# Fitting a minibinder to a Pseudomonas response regulator

The surface our binder covers on its target, a response regulator from Pseudomonas, has two parts. One is a helix lined with glutamates and hydrophobic side chains. The other is a neighboring loop with exposed backbone, leading into a phenylalanine.

Target sequence: MNRVVIAEDEGLLVEMLTELFAEEGFVVTAFGTADEAWRHLKAQQSPPDLLFTDVKMPGRMDGLELADAFSALWPAIPVVISSGHVHSAEHPHSQTSFLAKPWSFDALSKVCRNVRASTS

Starting binder, 90 residues: MARVKIEVDGEEHTFKIREEPSEEGPLLIIEDEDGNEIVFEDKEGTYEELYEIVEEEEISLEEFEEMAKKNKAIRVILRLLKRLARRLSQ

Backbone model:
Amino acid sequence: MNRVVIAEDEGLLVEMLTELFAEEGFVVTAFGTADEAWRHLKAQQSPPDLLFTDVKMPGRMDGLELADAFSALWPAIPVVISSGHVHSAEHPHSQTSFLAKPWSFDALSKVCRNVRASTS
Amino acid sequence: MARVKIEVDGEEHTFKIREEPSEEGPLLIIEDEDGNEIVFEDKEGTYEELYEIVEEEEISLEEFEEMAKKNKAIRVILRLLKRLARRLSQ
Repeated sequence: MNRVVIAEDEGLLVEMLTELFAEEGFVVTAFGTADEAWRHLKAQQSPPDLLFTDVKMPGRMDGLELADAFSALWPAIPVVISSGHVHSAEHPHSQTSFLAKPWSFDALSKVCRNVRASTS
Repeated sequence: MARVKIEVDGEEHTFKIREEPSEEGPLLIIEDEDGNEIVFEDKEGTYEELYEIVEEEEISLEEFEEMAKKNKAIRVILRLLKRLARRLSQ
């Protein structure tokens, strides 16, 4: 069973992502800050199959910092960084990709299919 | 624009669903009773069946459920609305 950790501070977006990932067969764990998500991820003995994070959230860490810390710990696990703007920032990790808001069902469903294909 | 009414614990909650054109294709917009919006991009026509119903003043829950049986994306929206209604009834 595939697992996703979501870091997103907008409650309506968390609810939407939760239902979408659940429909795709993922077990969802969501946090409103990168700091909370990172504390959770550090405490786990095994990684999720996907980290999905917004860039800007309340707290000390942002989503780019979260992605970097996560990828340093588990470099083979995909990370999707969600942004409200077209973002030109290059990310140093090859398993990290960017997805612009607003999301389409097809784009998110494709992410899930790619994750399932790589874990089977 | 259309309305969908969902009842939880004797309380009725209204959600508004509309389509807006954009430079990058149509957007489906869901609005709760407080005016908060969720926006979906629909370049592939994923929600087209829903657009046909949305031109009516009110979508019955039965009509929505029938569409959701055949369309995974619409099913996600229906489950989202029910989830939001349950939270508003808390």

The binder's third helix lies along the target helix, offering basic side chains to target E15, E19, E23 and E24 and hydrophobic ones to target L12, M16 and L20. Its fourth strand runs beside target P102, W103 and S104, near target F105 and D106.

All structures and binding effects here come from computational predictions of the complex, not from measurement. Each design modifies the running best, initially the starting binder, and its replacements carry forward only if it does better.

## 1. E41R+R83K

Binder E41 touches target P102 and S104 and pairs its backbone with target W103, while binder R83 forms salt bridges to target E15 and E19. What follows from E41R+R83K?

Prediction: The pair is predicted to strengthen binding and gives the new running best. The backbone pairing and both bridges persist. Trading an acid for a base may suit this acidic target, though the contacts show no clear cause.

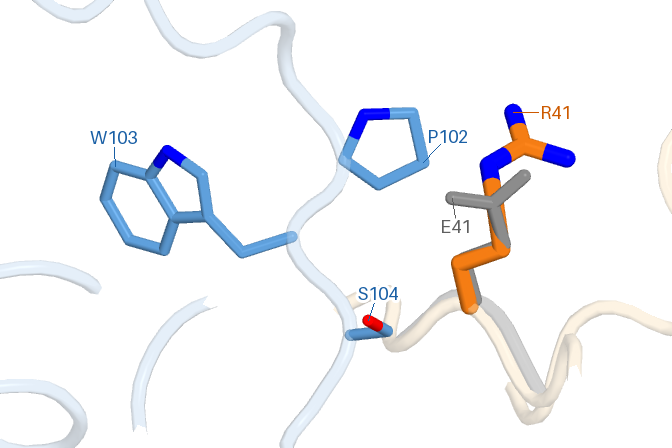
E41R beside target P102, W103 and S104, with the old side chain gray, the new one orange and target residues blue. Throughout, dashed lines are the polar contacts of just the one model drawn; the text follows the consensus of the predictions, so the two can differ.

## 2. A73Y+R75N+V76H

On the binder's third helix, A73 touches target F105, R75 bridges to target E23, and V76 nestles against target E19, L20 and E23. How does the helix take A73Y+R75N+V76H?

Prediction: These replacements are predicted to impair binding severely. No reliable arrangement of the complex emerges, so new contacts cannot be read. Two rings replacing small side chains may crowd the interface, and asparagine cannot supply a salt bridge.

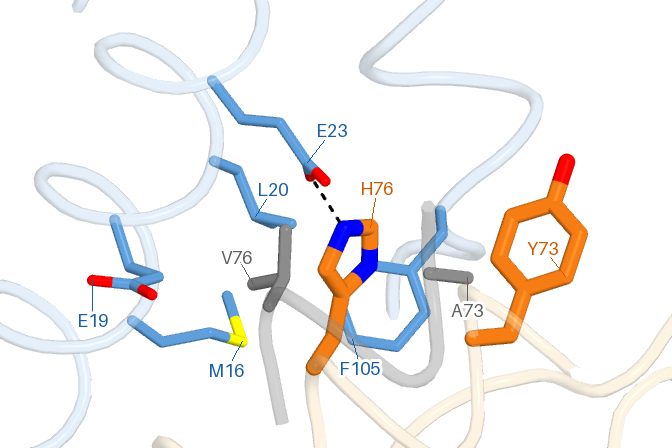
V76H and A73Y near target E19, L20, E23 and F105.

## 3. N36Q+K72L+V76I

Binder N36 grazes target L12, and binder K72 bridges to target E24 while touching target E23 and F105. Binder V76 sits against target L20. What does N36Q+K72L+V76I do?

Prediction: Predicted binding is much weaker. Q36 settles against target L12 and I76 reaches target F105, but L72 keeps only target E23. The added packing apparently cannot offset a lost salt bridge, or the extra bulk at 76 is itself a cost.

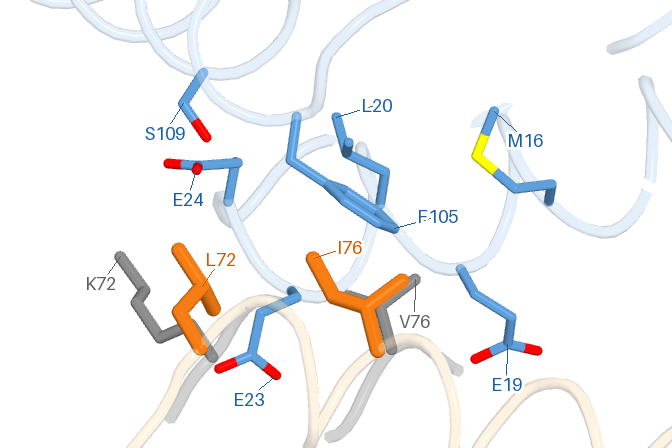
V76I and K72L with target L20, E23, E24 and F105.

## 4. L27F+R75E+R79M

L27, on the binder's third strand, just brushes target P102. Binder R75 and R79 both pair with target E23, and R79 also with target E19. What should we expect from L27F+R75E+R79M?

Prediction: The combination is predicted to destabilize the complex greatly, and the binder cannot be placed with confidence. Charge is the likely reason, since two arginines disappear and a glutamate arrives opposite an acidic helix.

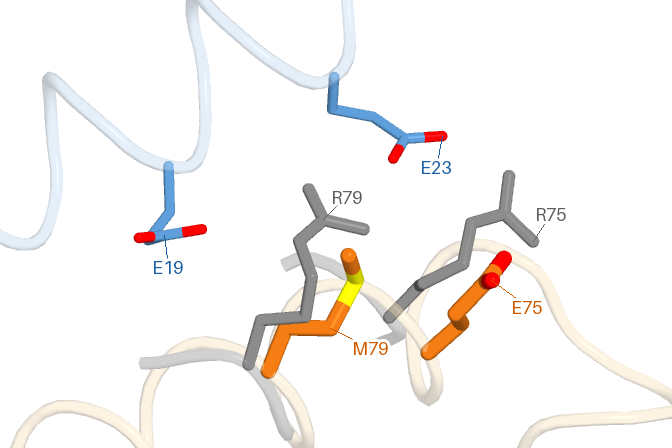
R79M and R75E, laid onto the earlier design's pose, beside target E19 and E23.

## 5. L27F+F40L+V76M

Binder L27 lies at the edge of target P102, binder F40 rests on target M16, and binder V76 meets target E19, L20 and E23. How does the all-hydrophobic set L27F+F40L+V76M fare?

Prediction: It is predicted to weaken binding sharply. F27 leans on target P102, L40 retains target M16, and M76 exchanges target E23 for F105. Methionine may be too long for the space valine fills, although the three effects cannot be separated.

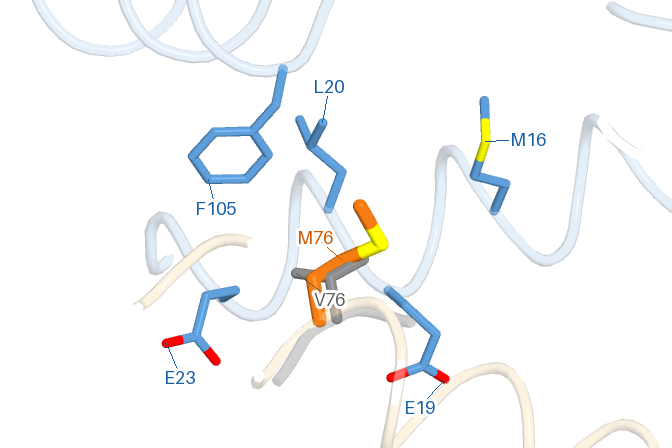
V76M among target M16, E19, L20, E23 and F105.

## 6. R75Q+V76L

Binder R75 and V76 both meet target E23, one through a salt bridge and the other through packing. What happens with R75Q+V76L?

Prediction: This design is predicted to be strongly deleterious. Q75 hardly reaches target E23, L76 adds target F105, and binder K72 shifts its bridge from target E24 to E23. Lost charge and a larger side chain between the helices may both contribute.

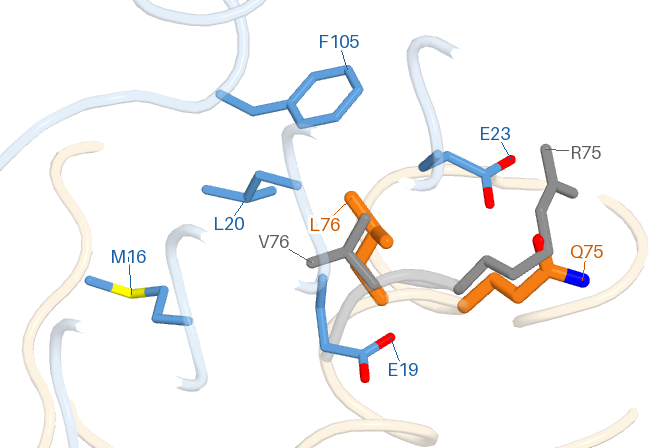
V76L and R75Q facing target E19, L20, E23 and F105.

## 7. V76I+R79K+L80Y

In the middle of the binder helix, V76 contacts target L20, R79 bridges to target E19 and E23, and L80 covers target E15 and M16. Where does V76I+R79K+L80Y lead?

Prediction: Predicted binding is weaker. I76 gains target F105, Y80 keeps leucine's partners, and K79 bridges only to target E23. Lysine may span two acids less readily than arginine, while the larger neighbors may disturb the helix's fit.

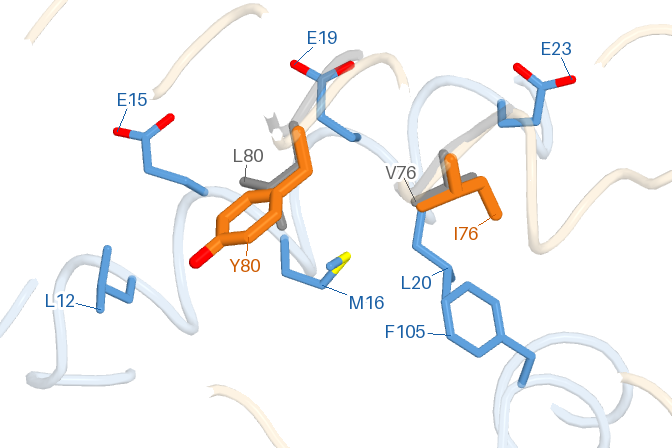
V76I and L80Y against target E15, M16, L20 and F105.

## 8. T46S+Y47F+Y51F

In a binder loop, T46 hydrogen-bonds to target D106 and Y47 skims target F105. Y51, in the binder's first helix, makes no lasting target contact. What comes of T46S+Y47F+Y51F?

Prediction: The set is predicted to stabilize the complex and joins the running best. S46 keeps the hydrogen bond, binder F47 and F40 both press against target F105, and binder R41 gains a backbone hydrogen bond to that residue. Removing the hydroxyl at 47 plausibly lets the ring settle into hydrophobic surroundings, but no replacement is tested alone.

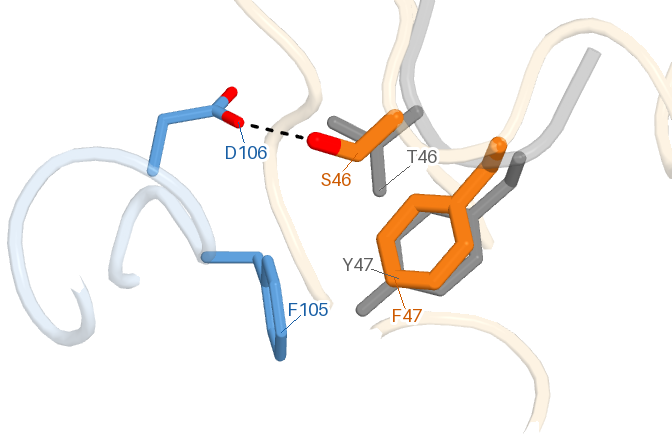
T46S and Y47F next to target F105 and D106.

## 9. R41M+I53L+S60A

Binder R41 now pairs its backbone with target W103 and F105 and touches target S104. Binder I53 and S60 have no consistent target partners. What is the effect of R41M+I53L+S60A?

Prediction: The change is predicted to be neutral, so design 8 remains the running best. M41 reproduces arginine's contacts, suggesting that this position works mainly through its backbone and needs no positive charge.

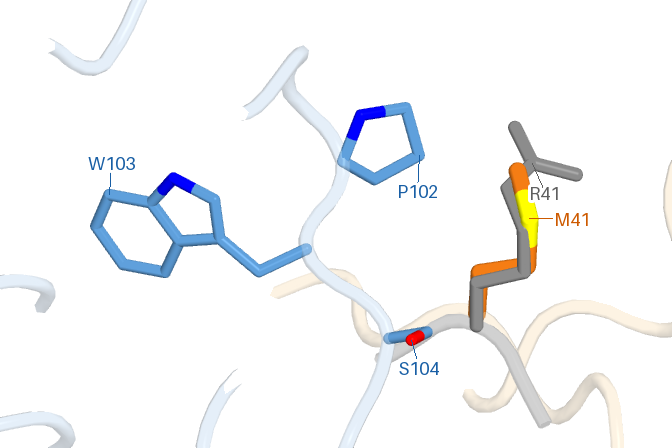
R41M alongside target P102, W103 and S104.

## 10. S46N+K72R+R79E

Binder S46 hydrogen-bonds to target D106, binder K72 pairs with target E24, and binder R79 with target E19 and E23. How does S46N+K72R+R79E compare?

Prediction: It is predicted to impair binding. N46 keeps its hydrogen bond and R72 bridges to both target E23 and E24, but E79 loses both of arginine's bridges. Repulsion from the target glutamates probably outweighs any gain.

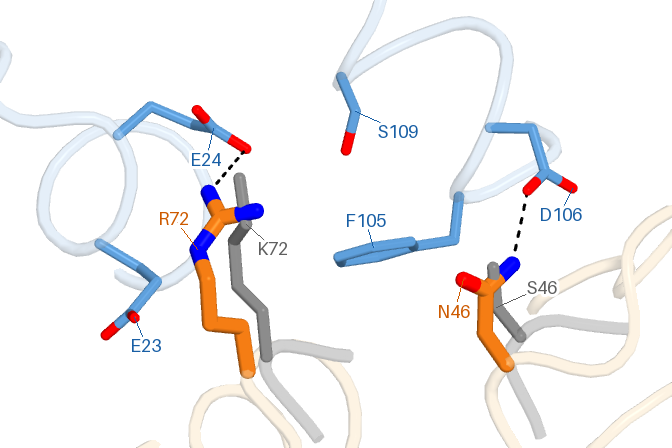
K72R and S46N with target E23, E24, F105 and D106.

## 11. F47Y+K72Y+L80F

Binder F47 rests on target F105, and binder L80 on target E15, M16 and E19. Binder K72 bridges to target E24 but lies near the positive target R116. What does F47Y+K72Y+L80F bring?

Prediction: Predicted binding is far weaker. Y47 hydrogen-bonds to the backbone of target F105, Y72 hydrogen-bonds to target E24, and F80 adds target L12. Yet the salt bridge at 72 is gone, as are backbone hydrogen bonds from binder R41 and E44 to target F105 and D106. The rings may win their contacts by displacing more valuable ones.

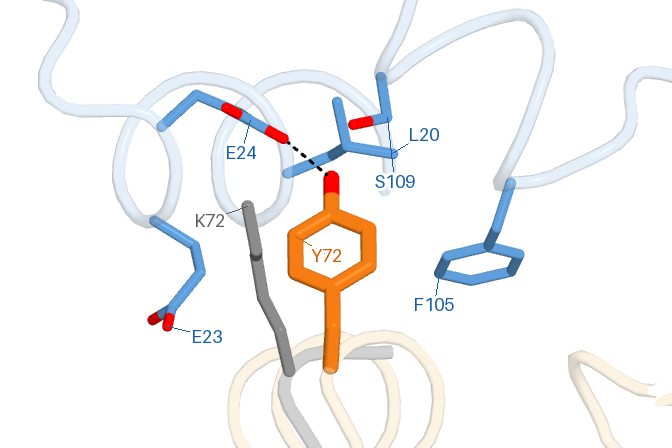
K72Y near target E23, E24, F105 and S109.

## 12. E44M+R79N+L80K

E44, in a binder loop, bonds through its backbone to target D106 despite their like charges. Binder R79 bridges to target E19 and E23, and binder L80 covers target M16. Which way does E44M+R79N+L80K move binding?

Prediction: The trio is predicted to weaken binding greatly. M44 keeps the backbone bond, but N79 scarcely meets either glutamate. K80 bridges to target E15 while binder K83 loses that same partner, so the new charge seems only to relocate a bridge.

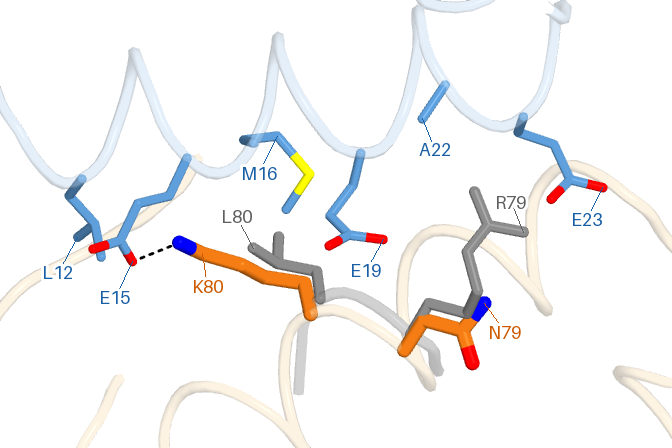
L80K and R79N opposite target E15, M16, E19 and E23.

## 13. L28A+F40A+V54D

Binder F40 touches target M16 and F105, whereas binder L28 and V54 have no persistent contact with the target. What results from L28A+F40A+V54D?

Prediction: These replacements are predicted to be highly deleterious. A40 keeps target F105 but loses M16, and binder R41 and S46 each lose a hydrogen bond. Alanine probably leaves a gap, and the other two replacements might loosen the binder's own fold.

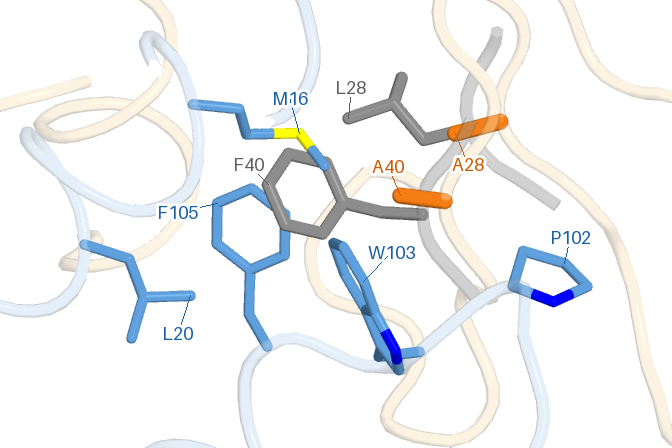
F40A and L28A with target M16, W103 and F105.

## 14. K43V+V76R+K83R

K43, in a binder loop, touches target S104. Binder V76 fits among target E19, L20, E23 and F105, and binder K83 bridges to target E15 and E19. How does the complex respond to K43V+V76R+K83R?

Prediction: The design is predicted to destabilize it severely. V43 adds target D106, R83 keeps both bridges, and R76 pairs with target E23 and E24. However, backbone hydrogen bonds to target F105 and D106 disappear. Even with a complementary charge, arginine is probably too large for position 76.

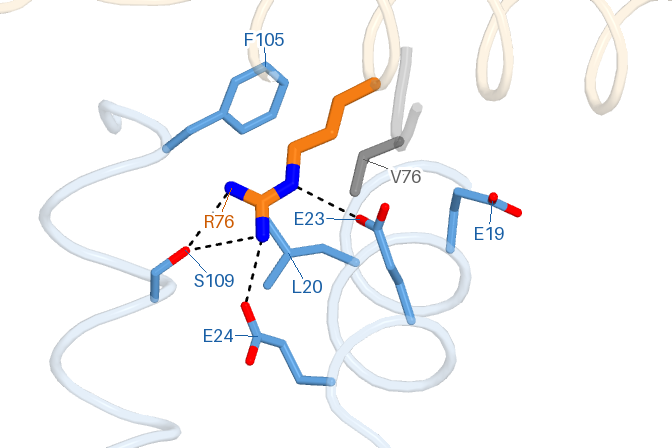
V76R amid target L20, E23, E24, F105 and S109.

## 15. R75H+L80F+K83V

Binder R75 pairs with target E23 and binder K83 with target E15 and E19, while binder L80 lies over target E15, M16 and E19. What about R75H+L80F+K83V?

Prediction: Together they are predicted to weaken binding. H75 hydrogen-bonds to target E23, F80 touches target E15 and M16, and V83 merely rests on target E19. Losing the salt bridges at 75 and 83 is the simplest explanation.

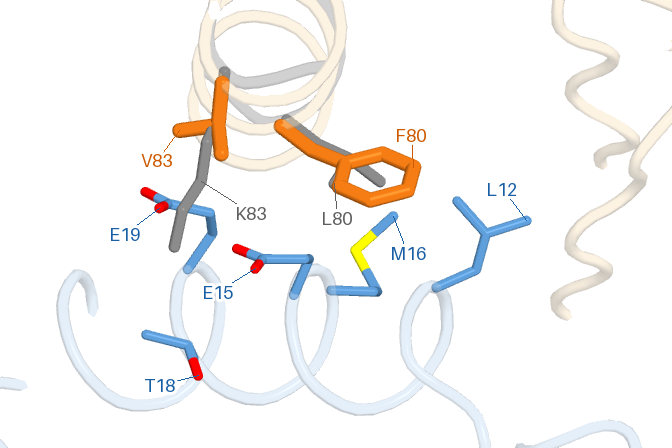
L80F and K83V beside target E15, M16 and E19.

## 16. E37A+K72I+L84D

Target L12 is touched lightly by E37 on the binder's fourth strand and more fully by L84 on its third helix. Binder K72 bridges to target E24. What follows from E37A+K72I+L84D?

Prediction: Predicted binding is much weaker, with no dependable model of the complex. Aspartate at 84 would face hydrophobic target L12 near acidic target E15, a probable mismatch, and isoleucine at 72 cannot form a salt bridge.

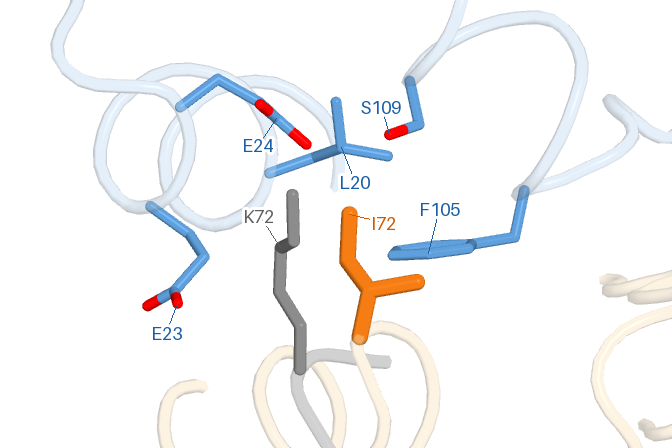
K72I, superimposed on the earlier design's pose, near target E23, E24 and F105.

## 17. V76I+L80W

Binder V76 contacts target L20 and F105, binder L80 contacts target E15 and M16, and both touch target E19. How does V76I+L80W turn out?

Prediction: The pair is predicted to be deleterious. I76 keeps valine's partners and W80 hydrogen-bonds to the backbone of target L12, but binder R41 loses its backbone bond to target F105. Extra bulk under the helix may shift the neighboring strand.

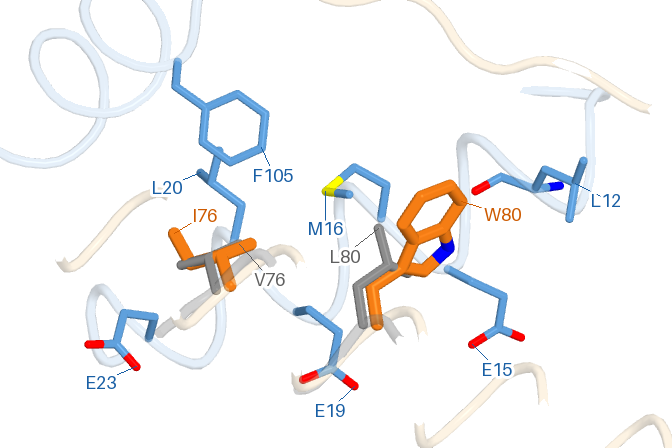
V76I and L80W against target L12, M16, L20 and F105.

## 18. F40L+R41M+K83R

Binder F40 meets target M16 and F105, binder R41 pairs its backbone with target W103 and F105, and binder K83 bridges to target E15 and E19. What does F40L+R41M+K83R do?

Prediction: It is predicted to improve binding and becomes the running best. L40 touches target M16 and W103, M41 preserves the backbone pairing, and R83 adds target T18 while keeping both bridges. Each replacement has appeared before in other company, with differing outcomes, so the gain belongs to the combination, which may refine packing without sacrificing these polar contacts.

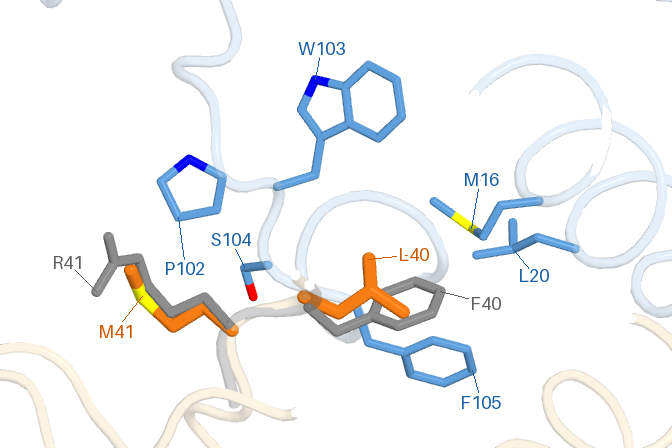
R41M and F40L with target M16, W103, S104 and F105.

## What this target wants

Design 18 is the overall best, with predicted binding far stronger than at the start and a confidently modelled interface. It carries F40L+E41M+T46S+Y47F+Y51F, position 83 having returned to arginine.

Final binder: MARVKIEVDGEEHTFKIREEPSEEGPLLIIEDEDGNEIVLMDKEGSFEELFEIVEEEEISLEEFEEMAKKNKAIRVILRLLKRLARRLSQ

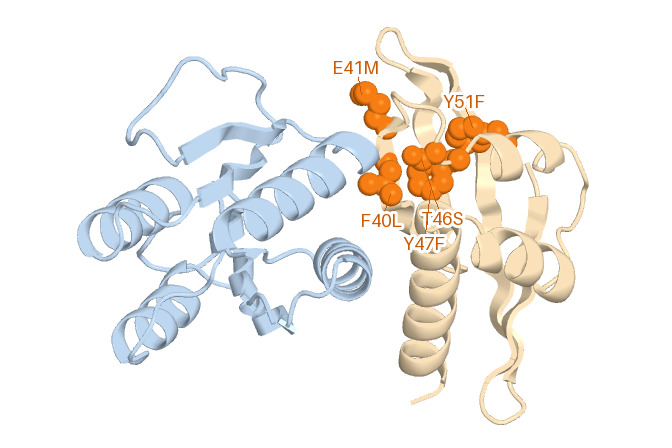
The whole final complex, with the target pale blue, the binder pale orange and side chains that differ from the start as orange spheres.

Because replacements always come in groups, lessons about single positions are inferences. On the binder's third helix, the predictions favor a basic row of K72, R75, R79 and arginine or lysine at 83, joined by the unvaried R87, facing the target glutamates. Beside it they favor modest hydrophobic side chains: A73, V76, L80 and L84. Every design that enlarges 76 or 80 fares worse.

On the binder's fourth strand, they favor leucine or phenylalanine at 40 against target M16, and methionine or arginine at 41 with its backbone paired to target W103 and F105. In the following loop, they favor serine at 46 bonding to target D106 and phenylalanine at 47 against target F105.

The predictions argue against neutralizing or reversing the basic row, hollowing out hydrophobic positions, and adding bulk that gains contacts at the expense of backbone pairing.